User: The target is an Ig-like C2-type domain of the human macrophage colony-stimulating factor 1 receptor, and the binder is an antibody Fv.

Target: PVIEPSVPELVVKPGATVTLRCVGNGSVEWDGPPSPHWTLYSDGSSSILSTNNATFQNTGTYRCTEPGDPLGGSAAIHLYVKDP

Starting Fv: VH: EVQLVQSGAEVKKPGESLKISCKGSGYTSTRHLIGWVRQMPGKGLEWMGMIYMSSLQIYYSEKFKVQVTISADKSISTAYLQWSSLKASDTAMYYCARTLTPFKLYYLYWGQGTLVTVSS VL: DIVMTQTPLSLSVTPGQPASISCRSSQSLDEANGKSFLHWYLQKPGQSPQLLIYEASNRASGVPDRFSGSGSGTDFTLKISRVEAEDVGVYYCMQSWDLPLTFGQGTKVEIK

Predicted complex (target, then binder):
């Protein structure tokens, strides 16, 4: 699967809008540190994890996988929300 | 079908230890949280904390952080709530509950509750 | 911690009549795009809580359409258009905007 933005790390300020989009060949799933403010939308081969109010609680590694594909890989992005 | 089955009712004395369990079935994914909710006799619901079954990361309410230990064994889909030394004020019903995903933090599935009675 | 305040704390309702329960939060529960992180549960006598409404207005699977949720910001309402005997119990709102998750005090609904 492919994550947009296509970077290993994303550094943002508190209160920022963050949108993590994952696209695969089949169904995709997000994994990451449970935290508030996330909205999750999924449609077949795409899944979007977004917030309009990032906080330090959202800092962590978010991984997208293709659970229905036994040879499926994963992609990851590390979100770092700066201290206020 | 998804089910959460909790361990049976307990009658204990102050100072004793206790570990109660919440076993999930009907699913294989670990990408969800199990939360613990206390209900004291005649009172409302209080969120105690939760555990992410994938990473075993634990999130406590500050009120309960030093009073209980939350843990899990993800190989058997079971979460635990534990006291090292019970007090009479721990007398309550304890529910476990499960989220659908780690990003939607509301409880879709609930266990049947475990009644804990602590009296001298 | 976000404080959730329910009113009334108790309701006595004639069967077939409407009921309305208010939940107020100490801060906004809204995402900027309009989603509200407010949920409603019913605990029937002798039973575990069950989810009724998620994200302010969405009925959980199997919940009758006489239950509806509305509101935004800090003010939320649960309505039962025609109360039935099986609707007796305690209704709780819960916020998931921030940790710790917090419940309202509950509203006990009884049949008159």
């Amino acid at each position: 699967p492919v994550i947009e933005p296509s970077v290993p790390e994303l550094v943002v300020k508190p209160g920022a809008t963050v949108t993590l989009r994952c696209v695969g060949n089949g169904s995709v799933e997000w994994d990451g540190p449970p935290s508030p403010h996330w909205t999750l939308y999924s449609d077949g081969s795409s899944s979007i994890l977004s917030t309009n109010n990032a906080t330090f609680q959202n800092t962590g590694t978010y991984r997208c996988t293709e659970p229905g594909d036994p040879l499926g890989g994963s992609a990851a992005i590390h979100l770092y929300v700066k201290d206020p | 079908e998804v089910q959460l089955v909790q361990s049976g009712a307990e009658v204990k004395k102050p100072g004793e230890s206790l570990k109660i369990s919440c076993k999930g079935s009907g699913y294989t994914s670990t990408r969800h949280l199990i939360g613990w909710v206390r209900q004291m006799p005649g009172k409302g619901l209080e969120w105690m904390g939760m555990i992410y079954m994938s990473s075993l990361q634990i999130y406590y309410s500050e009120k309960f952080k030093v009073q209980v230990t939350i843990s899990a064994d993800k190989s058997i889909s079971t979460a635990y709530l534990q006291w090292s030394s019970l007090k009479a004020s721990d007398t309550a019903m304890y529910y476990c509950a499960r989220t659908l995903t780690p990003f939607k933090l509301y409880y879709l599935y609930w266990g049947q509750g475990t009644l804990v009675t602590v009296s001298s | 911690d976000i404080v959730m305040t329910q009113t009334p704390l108790s309701l006595s309702v004639t069967p077939g009549q409407p009921a309305s329960i208010s939940c107020r939060s100490s801060q906004s529960l809204d995402e900027a795009n309009g989603k509200s992180f407010l949920h409603w549960y019913l605990q029937k006598p002798g039973q575990s809580p069950q989810l009724l409404i998620y994200e302010a207005s969405n009925r959980a699977s199997g919940v009758p359409d006489r239950f509806s949720g509305s509101g935004s910001g800090t003010d939320f309402t649960l309505k039962i258009s025609r109360v039935e005997a099986e609707d007796v119990g305690v209704y709780y709102c819960m916020q998931s905007w921030d940790l710790p998750l917090t419940f309202g005090q509950g509203t006990k609904v009884e049949i008159k």

Where does the antibody sit?

Model: Mainly on target residues E29 to L40, a proline-rich loop and its flanking strands, and on nearby L49, N52 and Y62. HC and LC mark the antibody's heavy and light chains, each numbered sequentially, and unprefixed residues are the target's. All structures and binding effects here are computed, not measured.

User: What does HC F103→R do?

Model: HC F103, in CDR-H3, nestles against W30, D31, G32, W38, L49 and Y62. With arginine, predicted binding is far weaker. No reliable pose emerges, but a charge probably suits this largely hydrophobic patch poorly.

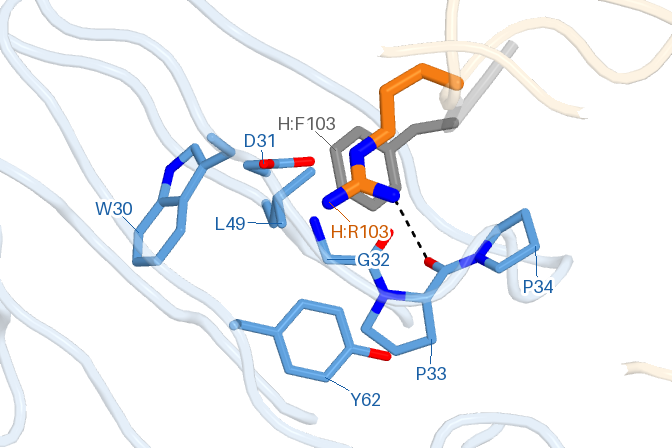
HC F103→R near target W30, L49 and Y62, with the old side chain gray, the new one orange and target residues blue. In every panel, a dashed line is a polar contact in that particular model; the description keeps to bonds found in a majority of the models.

User: And its neighbor, HC P102→Y?

Model: The proline rests against P34. Predicted affinity falls sharply, and the antibody cannot be placed with confidence. Tyrosine may be too bulky here, or CDR-H3 may need proline's rigidity.

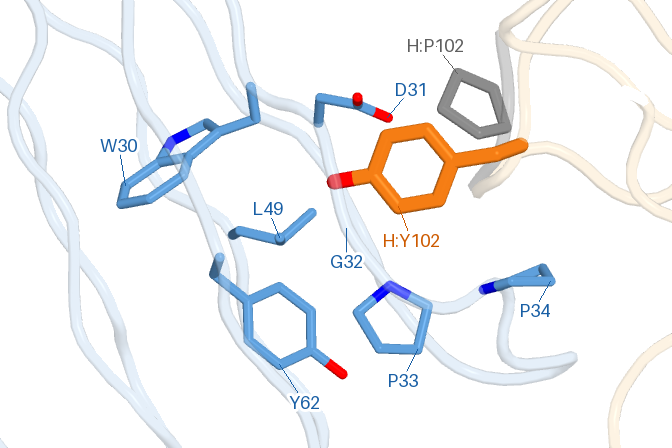
HC P102→Y near target G32, P33 and P34.

User: What about HC F103→R together with LC K35→N?

Model: HC F103 covers the hydrophobic patch, while LC K35, in CDR-L1, touches T39. This design is much less likely to bind, by the model, and has no dependable pose. The arginine alone does similar damage, so the asparagine's effect is unclear.

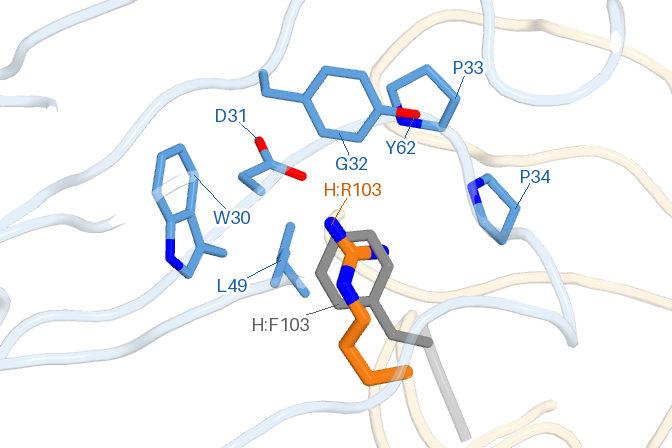
HC F103→R near target W30, L49 and Y62.

User: How does LC E31→V with LC K35→E fare?

Model: LC E31, also in CDR-L1, lies against T51 and hydrogen-bonds to N52, and LC K35 touches T39. Predicted binding is essentially unchanged. The valine meets T39, the new glutamate finds no lasting partner, and LC A32 leaves N52. The original contacts seem dispensable in this setting. The parent sequence, meaning the best so far, stays as it is.

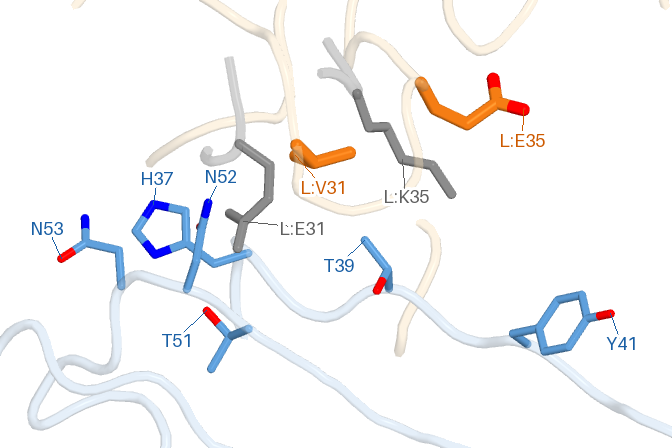
LC E31→V and LC K35→E near target T39, T51 and N52.

User: And HC L33→F with LC E31→N?

Model: HC L33, in CDR-H1, leans on P34, and LC E31 contacts T51 and N52. The pair is expected to reduce affinity greatly, and yields no trustworthy pose. Phenylalanine might crowd P34, though neither edit is tested alone.

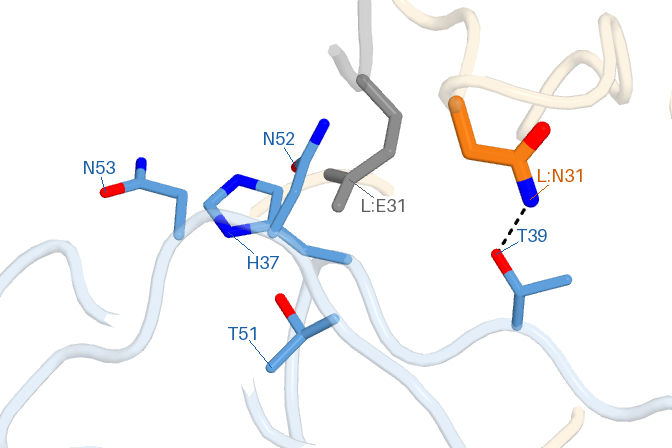
LC E31→N near target T51, N52 and N53.

User: What happens with LC E31→S by itself?

Model: This removes the glutamate that bonds to N52. Predicted affinity holds about level. Serine only grazes T39, again suggesting that the bonds to N52 add little in this parent sequence. The edit is not kept.

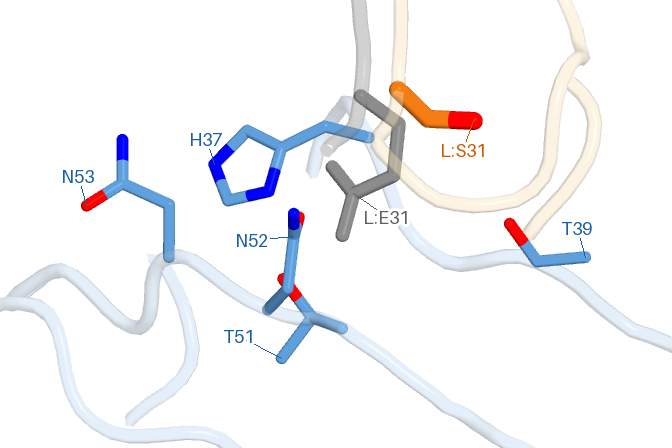
LC E31→S near target T39, T51 and N52.

User: What about HC F103→Y?

Model: The phenylalanine sits among W30, W38, L49 and Y62. Predicted binding is about the same, so the parent sequence stands. Tyrosine keeps W30, W38 and L49, loses D31 and Y62, and hydrogen-bonds to the G32 backbone. Retaining an aromatic ring probably explains why it is tolerated where arginine is not.

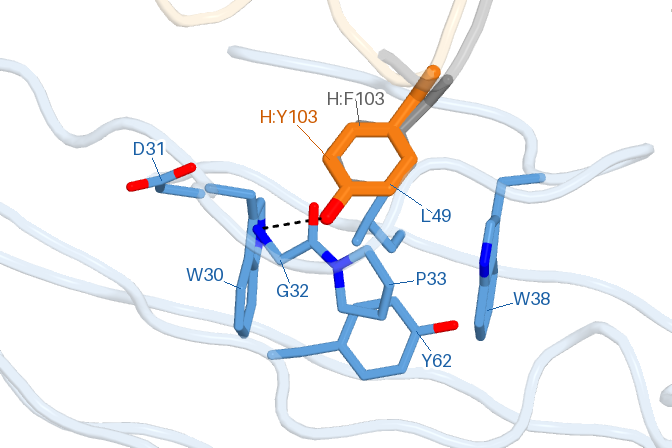
HC F103→Y near target W30, G32, W38 and L49.

User: And LC F37→L?

Model: This CDR-L1 ring lies against H37 and W38. With leucine, predicted binding is far stronger, and the design becomes the parent sequence. Leucine itself only brushes W38 and T39, but LC E31 shifts onto H37 and T39, and HC K104 reaches L40. The smaller side chain may let the surrounding loops settle more favorably.

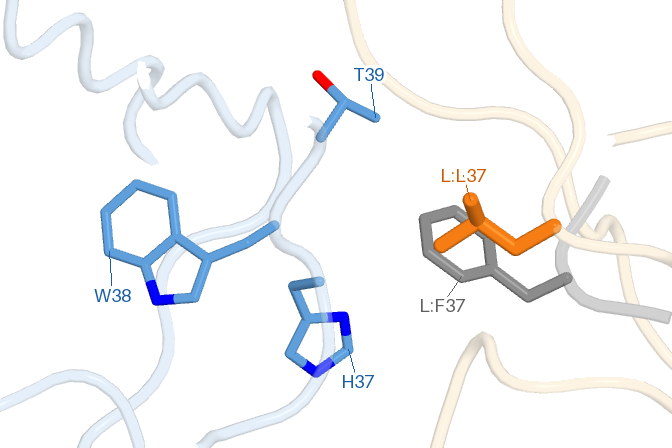
LC F37→L near target H37, W38 and T39.

User: What do HC F103→L and HC K104→Y do together?

Model: HC F103 spans the hydrophobic patch, and HC K104 touches L40. Predicted affinity falls steeply. Leucine reaches only W30 and L49, tyrosine keeps L40, and HC R31 loses its salt bridge to E29. Poorer coverage of the patch is a plausible cause, but the edits cannot be separated.

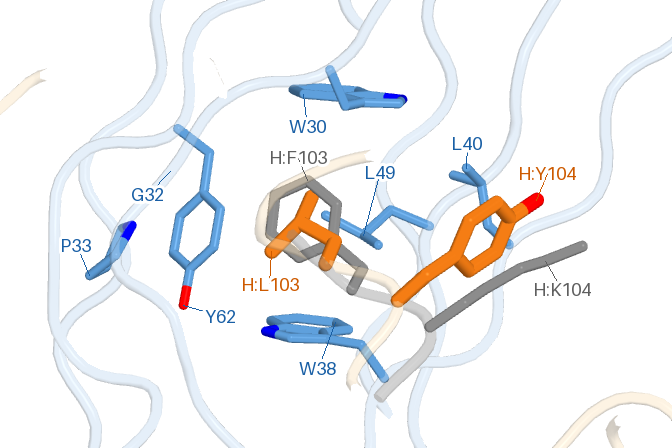
HC F103→L and HC K104→Y near target W30, L40 and L49.

User: How about HC S29→H with LC L37→R?

Model: HC S29, in CDR-H1, has no stable contact, and LC L37 skims W38 and T39. Predicted binding is greatly reduced. Histidine finds no partner either, while arginine hydrogen-bonds to the backbone of P36 and W38. HC P102 loses P34, and LC E31 no longer rests on H37 and T39. The long, charged arginine may displace its neighbors, although the histidine could contribute.

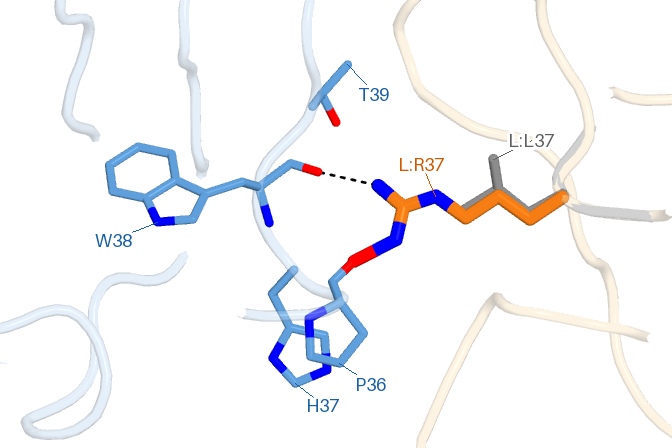
LC L37→R near target P36 and W38, with the old binder laid onto the new pose.

User: And HC L105→K?

Model: This CDR-H3 leucine lightly contacts S35 and P36. By the model, the lysine design is far less likely to bind. Lysine hydrogen-bonds to the backbone of P34 and S35, but HC Y59 loses its own bond to P34, HC P102 leaves that proline, and HC F103 leaves Y62. The new bonds apparently fail to repay the disturbed packing.

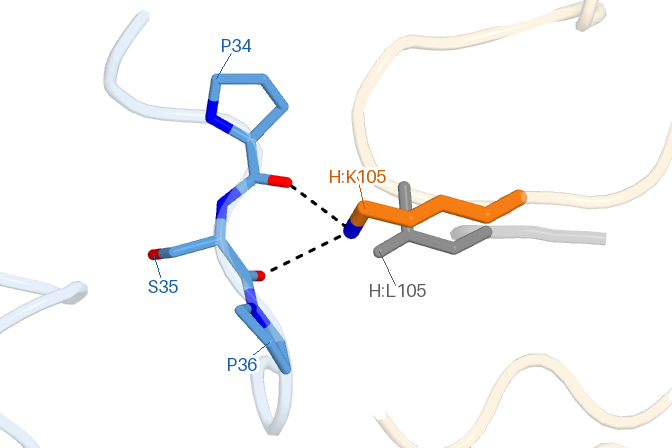
HC L105→K near target P34, S35 and P36.

User: What does LC E31→D do?

Model: In the current parent sequence, the glutamate touches H37 and T39 and hydrogen-bonds to T51, N53 and the N52 backbone. Predicted binding is much weaker with aspartate. It engages only T39, while LC N33 loses its hydrogen bond there and LC K35 loses T39 and L40. Valine and serine were tolerated alongside LC F37, so either reach matters more now or aspartate itself upsets the loop.

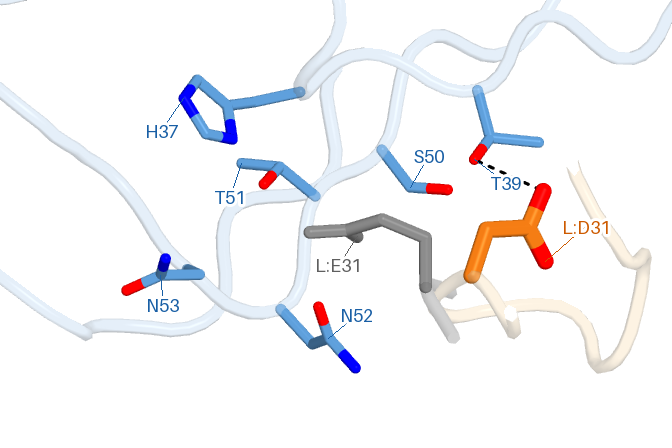
LC E31→D near target H37, T39, T51 and N53.

User: What about HC Y52→I?

Model: This CDR-H2 tyrosine hydrogen-bonds to D31 and rests on P34. Predicted affinity barely moves, and the edit is not carried forward. Isoleucine keeps P34 as the pose shifts. New hydrogen bonds, from HC S54 to D31 and between the backbones of HC P102 and target S35, may offset what is lost.

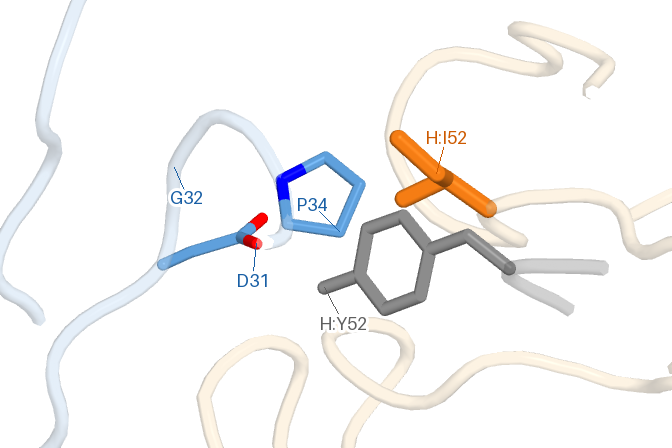
HC Y52→I near target D31, G32 and P34.

User: And LC E31→D combined with LC W97→Y?

Model: LC E31 reaches from H37 to N53, and LC W97, in CDR-L3, touches both. Together the edits are expected to reduce affinity sharply. Aspartate again engages only T39, while tyrosine holds H37 but not N53. The aspartate alone causes a large drop, so this says little about the tyrosine.

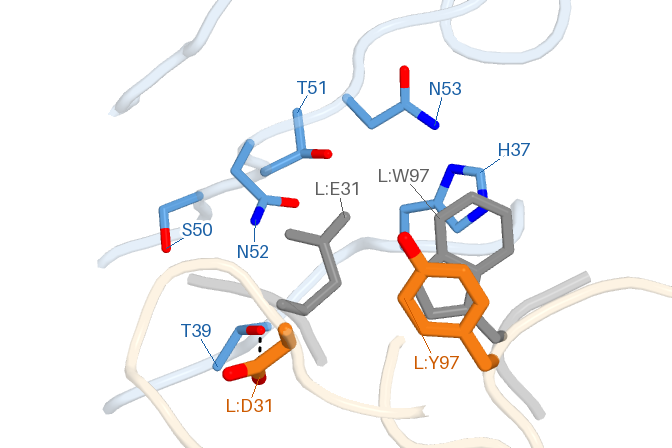
LC E31→D and LC W97→Y near target H37, T39 and N53.

User: How do HC R31→K and LC A32→G fare?

Model: HC R31, in CDR-H1, forms a salt bridge with E29 and touches D31, while LC A32 meets S50 and T51. Predicted binding is improved, and both edits enter the parent sequence. Lysine preserves the salt bridge, and glycine makes no steady contact. HC S29 gains a hydrogen bond to E29 and HC S54 to D31, although HC F103 loses D31 and G32. A better fit against these acidic residues may be responsible, but neither edit can be credited alone.

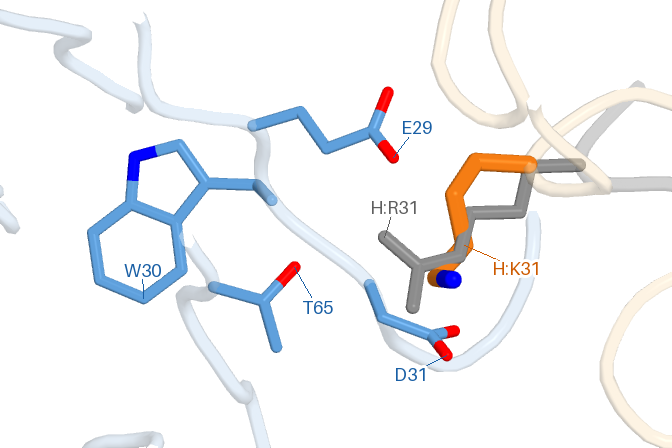
HC R31→K near target E29 and D31.

User: What about HC S54→H with HC F103→I?

Model: HC S54, in CDR-H2, bonds to D31, and HC F103 contacts W30, W38, L49 and Y62. Predicted affinity falls far below that of the parent sequence, with no reliable pose to inspect. Isoleucine may cover the patch poorly, histidine may crowd D31, or both.

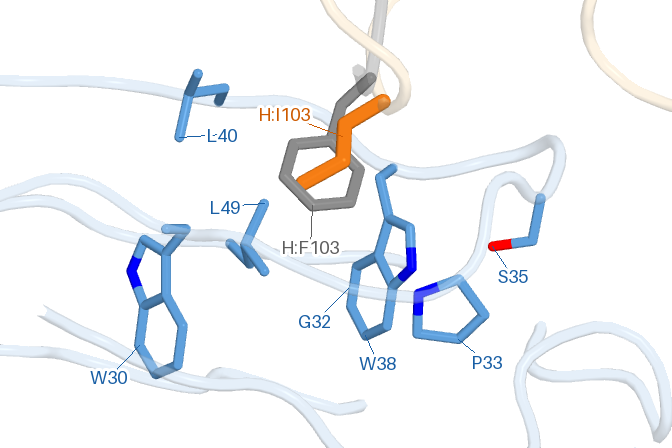
HC F103→I near target W30, W38 and L49.

User: Which design ranks highest overall?

Model: The one carrying LC F37→L, HC R31→K and LC A32→G. Its predicted binding is far stronger than the starting Fv's, and its interface is modelled with confidence.

Sequence: VH: EVQLVQSGAEVKKPGESLKISCKGSGYTSTKHLIGWVRQMPGKGLEWMGMIYMSSLQIYYSEKFKVQVTISADKSISTAYLQWSSLKASDTAMYYCARTLTPFKLYYLYWGQGTLVTVSS VL: DIVMTQTPLSLSVTPGQPASISCRSSQSLDEGNGKSLLHWYLQKPGQSPQLLIYEASNRASGVPDRFSGSGSGTDFTLKISRVEAEDVGVYYCMQSWDLPLTFGQGTKVEIK

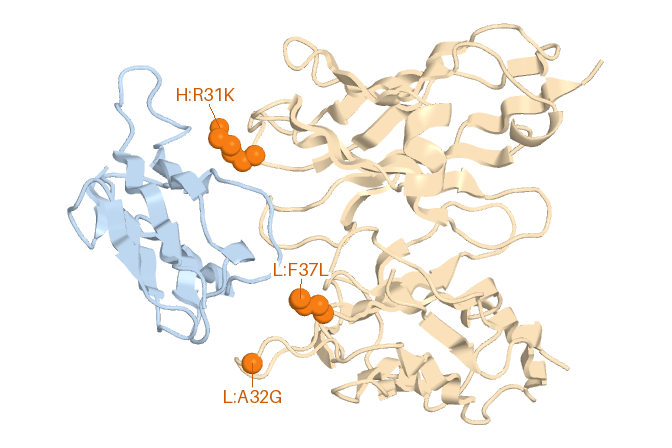
The whole final complex, with the target pale blue, the binder pale orange and side chains that differ from the start as orange spheres.

User: So what does this target want from a binder?

Model: The predictions favor an aromatic ring at HC 103, phenylalanine or tyrosine, against W30, W38 and L49. They favor snug packing around P34, supplied by HC L33, HC Y52, HC Y59 and HC P102, with isoleucine tolerated at HC 52. The acidic E29 and D31 are met by a positive residue at HC 31 and small hydrogen-bonding serines nearby. On the light chain, leucine is preferred to phenylalanine at LC 37, and alongside it glutamate is preferred to aspartate at LC 31, where it joins LC W97 against H37.

The predictions argue against arginine at HC 103, tyrosine at HC 102, lysine at HC 105 and, less certainly, arginine at LC 37. Extra hydrogen bonds to the target loop's backbone appear to be a poor trade when they cost the packing around P34.